# Designing a minibinder against a four helix bundle protein

Our target is a four helix bundle protein from Candidatus Cloacimonadota, possibly one domain of a larger chain.

Target sequence: MANISELSIYHNALELSNKIWSICLKWNSFAQNTVGYQIVKAADSISANLAEGYGRFHIKDNIHFCYYSRGSLEETKDWLRKSKARKLISENTYHELSDEIIIIAKQLNKYITSLKKKLHQLSQSRTMNQETSTKPEVFTCSPG

The site includes two helical stretches of the target, one bearing E6, L7, Y10 and L14, the other A51, E52, Y54 and G55. Loop residues M1, A2, R56 and F57 lie alongside.

We begin with this 64-residue binder: NRRGRDSPALQAFYRVLRNLFGDEAERKRLLEEFKAAAQEEAEEASEEEREHLRDLYEFVKALV

Predicted starting complex, target first:
Amino acid sequence: MANISELSIYHNALELSNKIWSICLKWNSFAQNTVGYQIVKAADSISANLAEGYGRFHIKDNIHFCYYSRGSLEETKDWLRKSKARKLISENTYHELSDEIIIIAKQLNKYITSLKKKLHQLSQSRTMNQETSTKPEVFTCSPG
Amino acid sequence: NRRGRDSPALQAFYRVLRNLFGDEAERKRLLEEFKAAAQEEAEEASEEEREHLRDLYEFVKALV
């Protein structure tokens, strides 16, 4: 079964980016080609970086992509502030999207912490498994 | 032993994600393609690698 945290963060990030896309579609061409381009790119990168990291085999690589995703989340926040200041979104829409970003940020930080703990545990396990003077092919096939 | 880079299984995984908003038949076909690639790679993989490939499959299966 897939980790519920990873699936939930990814799903919420996709929903946020799709909502932002729909909002931007209502803007005039100038706003679409300036603010719209930037905020959609930043918002789409939140989920894209999560997916890239999750596909990586090494947890350390996954953690780095989670940081990139967090950076994209912060960039999206900044573009939302500009969108509000430029009257491209209402005060209510700004607060709704900001609340969604806060949820994703909390989930992402908790996920990063869990990955760091897992990485530390793997490091401790390797330290405790340090004698190996025997042949390195002790395997039988195991059912999946 | 192409782990965490350009392995055929990981390429198929990203292909599923890239097409999440596509046609249902295509999404299902790409998911089966990933499953097959992951199973083939798992035959020579460590137990840790097999577990990760399974986790990736369950992740995209839930999205498709």

From the binder's first helix, L10, F13 and Y14 cover target G55, and L17 meets target A51. From its third helix, E49 and H52 touch target F57, L56 lies against target Y54 and G55, and F59 and L63 share target L7 and Y10.

However plausible they look, all the structures and binding effects here are computed, and none is measured. Each variant is built on the running best and compared with it, and substitutions always refer to the binder.

## L10E/L56F

L10E/L56F is predicted to be severely damaging. Both leucines lie against target G55, with L56 also reaching Y54, and the variant has no reliable bound model. Glycine leaves a close, flat surface that may suit neither a buried charge nor a bulky ring, but we cannot separate the two effects. We keep the starting design.

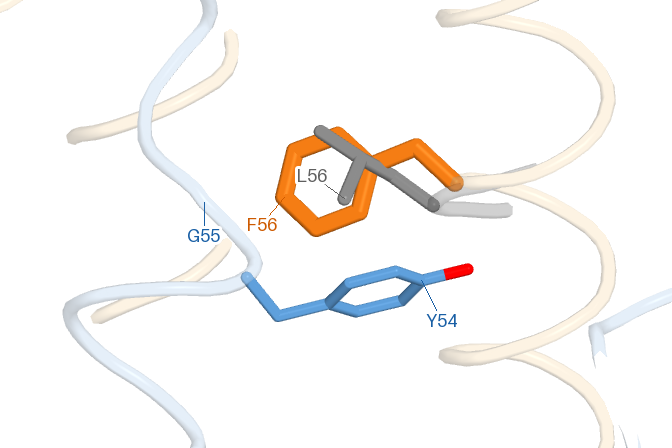
L56F, overlaid on the earlier pose near target Y54 and G55, with the old side chain gray, the new one orange and target residues blue. Throughout, dashed lines are the polar contacts of just the one model drawn; a bond that most other predictions lack is treated as absent in the text.

## L10I/L17M

L10I/L17M gives a better predicted binder. In the first helix, I10 keeps the contact with target G55 and adds F57, while M17 keeps target A51 and adds Y10. Binder H52 also settles against target Y54. Both replacements stay hydrophobic while reaching an aromatic ring, so either could contribute. This becomes the running best.

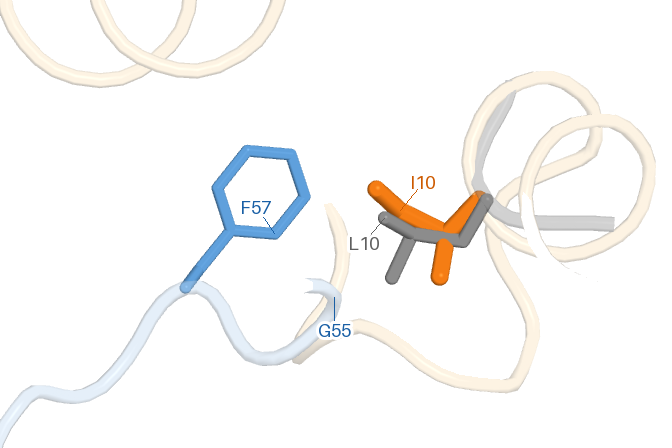
L10I beside target G55 and F57.

## R3L

R3L is predicted to be advantageous. In the binder's opening loop, arginine only grazes target F57 and H58, whereas leucine rests firmly against F57, a natural partner for a nonpolar side chain.

The pose also moves. Binder N1 hydrogen bonds to target H58, binder H52 hydrogen bonds to the backbone of target G55, and binder E48 reaches F57. Binder R5 leaves the similarly charged target R56, and I10 leaves G55. The benefit may come from this whole rearrangement, and we carry L3 forward.

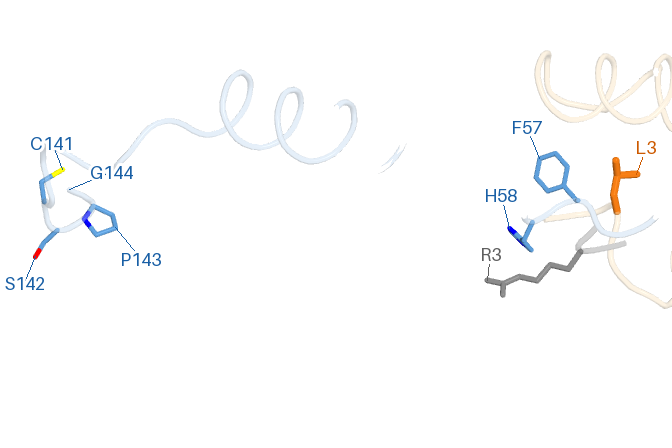
R3L with target F57, H58 and the stretch from C141 to G144.

## M17Q

With M17Q, we get a much poorer predicted binder. Methionine lies against target Y10 and A51, and with glutamine no convincing complex emerges. The two are similar in length, and leucine also supports a bound pose here, so the likely trouble is a polar amide in a nonpolar spot. M17 stays.

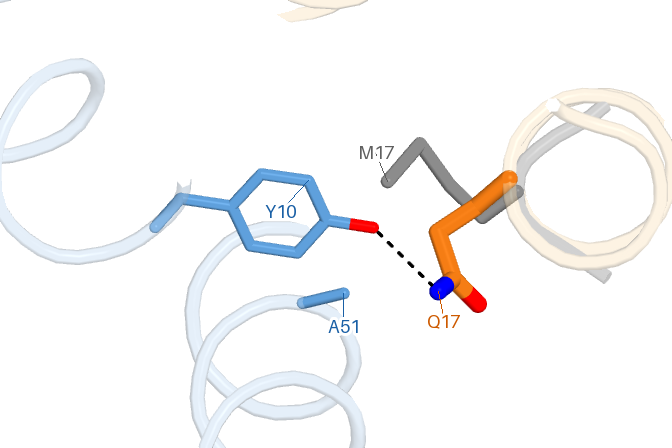
M17Q near target Y10 and A51.

## E49Q/L56A

E49Q/L56A is predicted to be very damaging. These third-helix residues ordinarily touch target F57 and the Y54 and G55 patch, respectively, but now the binder cannot be placed with any certainty. Alanine may leave a gap, and glutamine removes a charge; either could matter. Neither is kept.

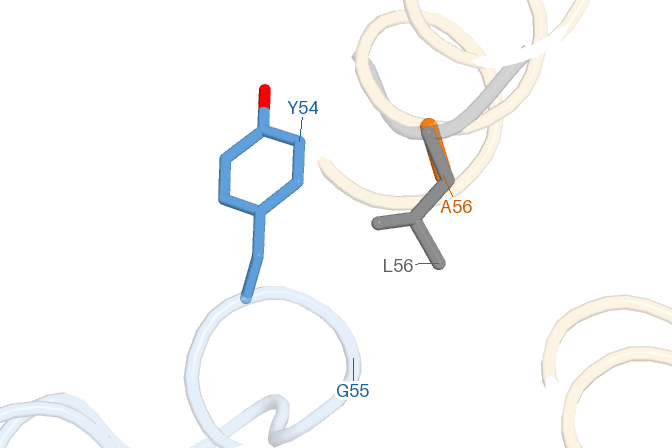
L56A, overlaid on the earlier pose beside target Y54 and G55.

## L56M

On its own, L56M makes a poorer predicted binder. Leucine sits snugly against target Y54 and G55, while methionine merely brushes them, and binder H52 loses its hydrogen bond to the G55 backbone. We can infer that shape matters here as well as hydrophobicity, and we retain leucine.

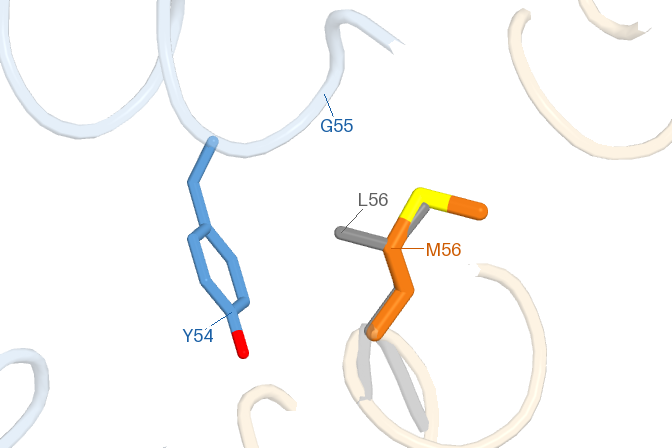
L56M near target Y54 and G55, with the old binder overlaid on the new pose.

## E48D

Shortening a third-helix side chain with E48D is predicted to be advantageous. Both acids touch target F57. Elsewhere, binder R5 moves back near target R56, binder D55 loses a hydrogen bond to the backbone of target M1, and L56 loses target Y54. These contacts do not explain the gain, but D48 joins the running best.

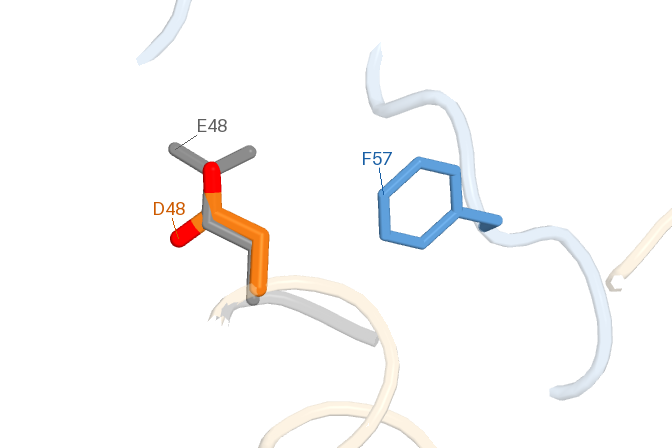
E48D next to target F57.

## L56M again

With D48 in place, L56M is predicted to be strongly damaging. Leucine touches target G55, whereas methionine touches Y54 instead, and binder H52 again loses its hydrogen bond to the G55 backbone. That repeated loss suggests that branched, compact leucine helps seat this helix over the glycine. L56 remains.

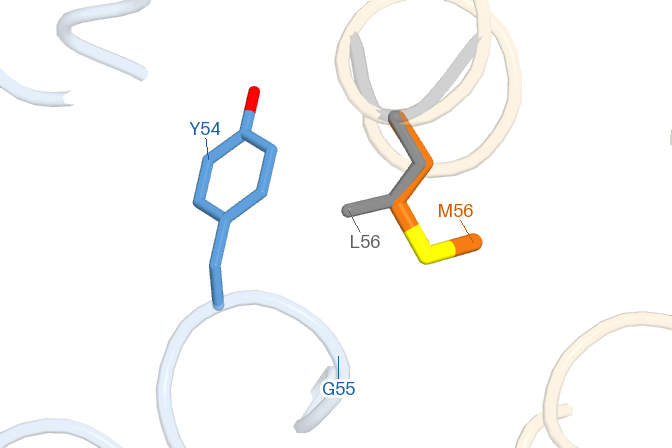
L56M beside target Y54 and G55, with the old binder overlaid on the new pose.

## F13L/L63G

F13L/L63G yields a far poorer predicted binder. F13 covers target Y54 and G55, and L63, at the end of the third helix, meets target L7, Y10 and H11. After the substitutions, no dependable pose is found. Both remove nonpolar surface, and glycine may also loosen the helix, though we cannot divide the blame. We discard the pair.

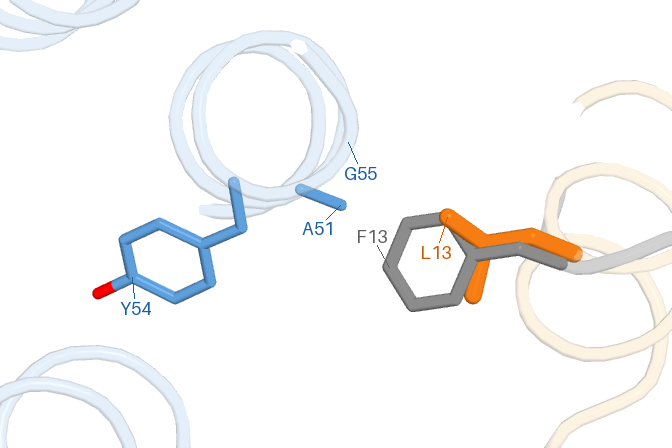
F13L, overlaid on the earlier pose near target A51, Y54 and G55.

## F59Y

F59Y adds just a hydroxyl, yet it is predicted to be highly damaging. Phenylalanine nestles among target E6, L7, Y10 and Y54. Tyrosine gains a hydrogen bond to E6 but loses Y10, while binder L56 regains Y54. The new bond apparently cannot make up for the altered fit of the ring, so F59 stays.

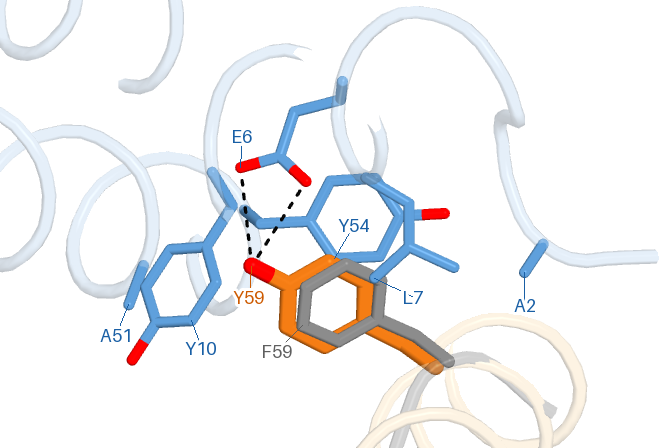
F59Y among target A2, E6, L7, Y10, A51 and Y54.

## L3I/E58F

A much poorer predicted binder comes from L3I/E58F. Isoleucine in the opening loop keeps only a faint contact with target F57. In the third helix, E58 rests against target M1 and A2, while phenylalanine just skims target N3. Although binder L56 regains Y54, both substituted positions loosen, and either may be responsible. The running best is unchanged.

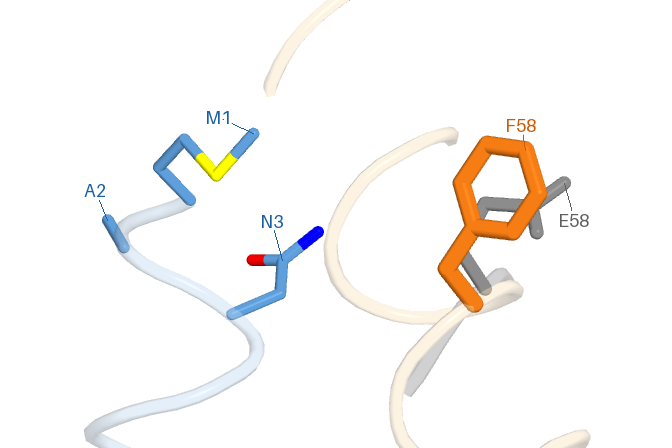
E58F near target M1, A2 and N3.

## F59L/L63E

F59L/L63E is also predicted to be severely damaging. L59 keeps target L7 and Y54 but gives up E6 and Y10, and E63 keeps L7 but gives up Y10 and H11. Binder E58 and A62 lose target M1 and L7, respectively. A smaller side chain and a new charge together seem to uncover this largely nonpolar patch. As with F59Y, position 59 loses Y10, and we keep neither substitution.

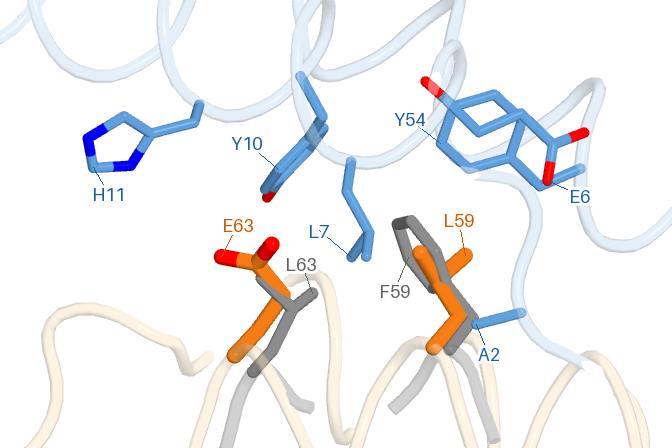
F59L/L63E with target A2, E6, L7, Y10, H11 and Y54.

## E49I

For E49I, the result is a far poorer predicted binder. Isoleucine touches target F57 just as glutamate does, and binder L56 regains Y54, so the contacts leave the drop unexplained. Perhaps the charge matters, which would also fit E49Q/L56A. We keep E49.

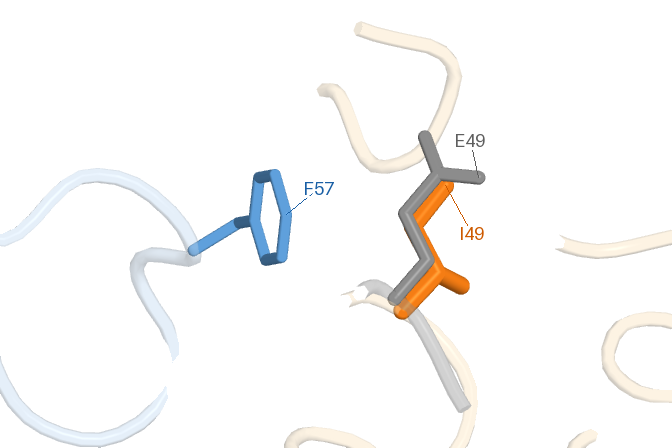
E49I beside target F57.

## R5P/D55N

R5P/D55N is predicted to be advantageous. In the opening loop, R5 places a positive charge near target R56, whereas proline rests against that arginine without repulsion and may stiffen the loop. Position 55, in the third helix, has no lasting target contact before or after. Proline offers the readier explanation, but it is not tested alone, and both enter the running best.

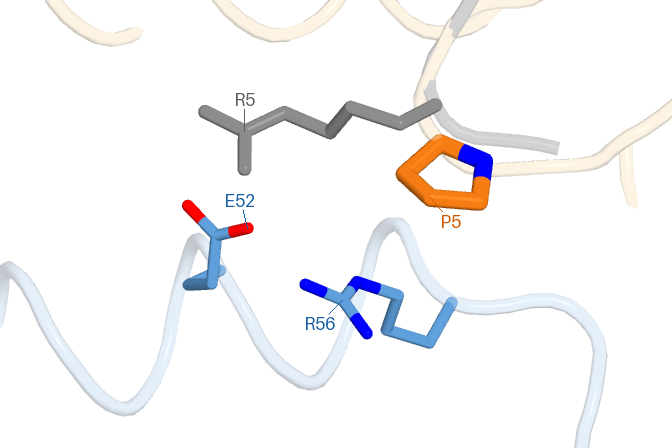
R5P near target E52 and R56.

## E24K

E24K is predicted to be tolerated, with essentially no change. Neither side chain at this second-helix position makes persistent contact with the target, which probably explains why reversing the charge matters so little. We stay with E24.

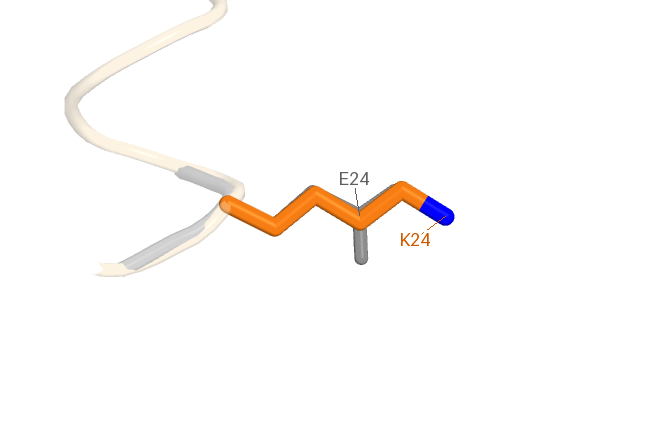
E24K, with the old binder overlaid on the new pose and no target residue close enough to draw.

## E24K/K28E

Swapping two charges with E24K/K28E is likewise tolerated, leaving predicted binding about level. Both second-helix positions remain clear of the target, and the net charge is unchanged. The running best stands.

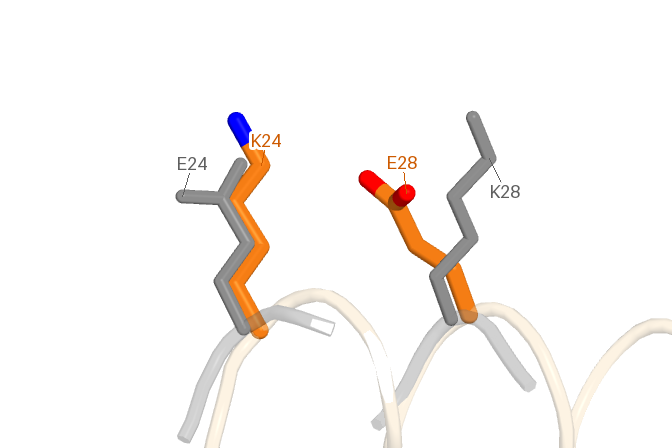
E24K/K28E, with no target residue close enough to draw.

## The final design

The best design overall carries R3L/R5P/L10I/L17M/E48D/D55N. It is a far better predicted binder than the start, with a confidently modelled interface.

Final sequence: NRLGPDSPAIQAFYRVMRNLFGDEAERKRLLEEFKAAAQEEAEEASEDEREHLRNLYEFVKALV

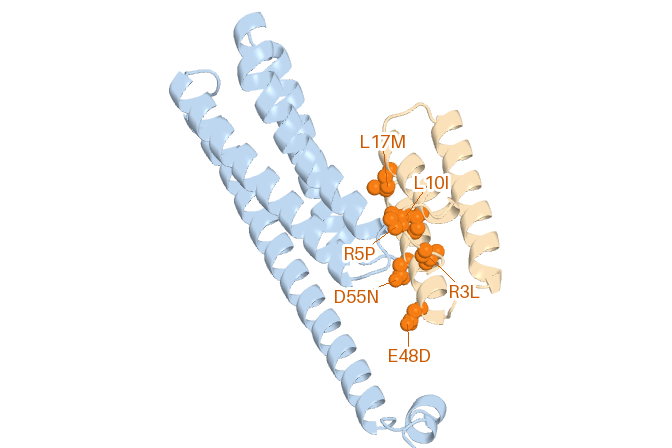
The final complex, with the target pale blue, the binder pale orange and side chains that differ from the start as orange spheres.

So what does this target want? The predictions favor closely fitted nonpolar side chains around its two helical stretches. Binder F59 and L63 cover target L7 and Y10, and hydrophobic M17 bridges target Y10 and A51. Binder F13, Y14 and L56 cover target G55, while Y14 and H52 hydrogen bond to the backbone of target E52 and G55, respectively.

At the target's loop, they favor binder L3 against F57, with acidic D48 and E49 alongside, and, less certainly, uncharged P5 beside R56.

They disfavor a polar amide at binder position 17, methionine at 56, tyrosine at 59 and isoleucine at 49. Paired substitutions also caution against charges at 10 and 63, or shrinking 13, 56, 59 and 63. Charge changes at 24 and 28 offer no predicted gain. Above all, the predictions favor fit, since an extra hydrogen bond or a greasier side chain does not guarantee an improvement.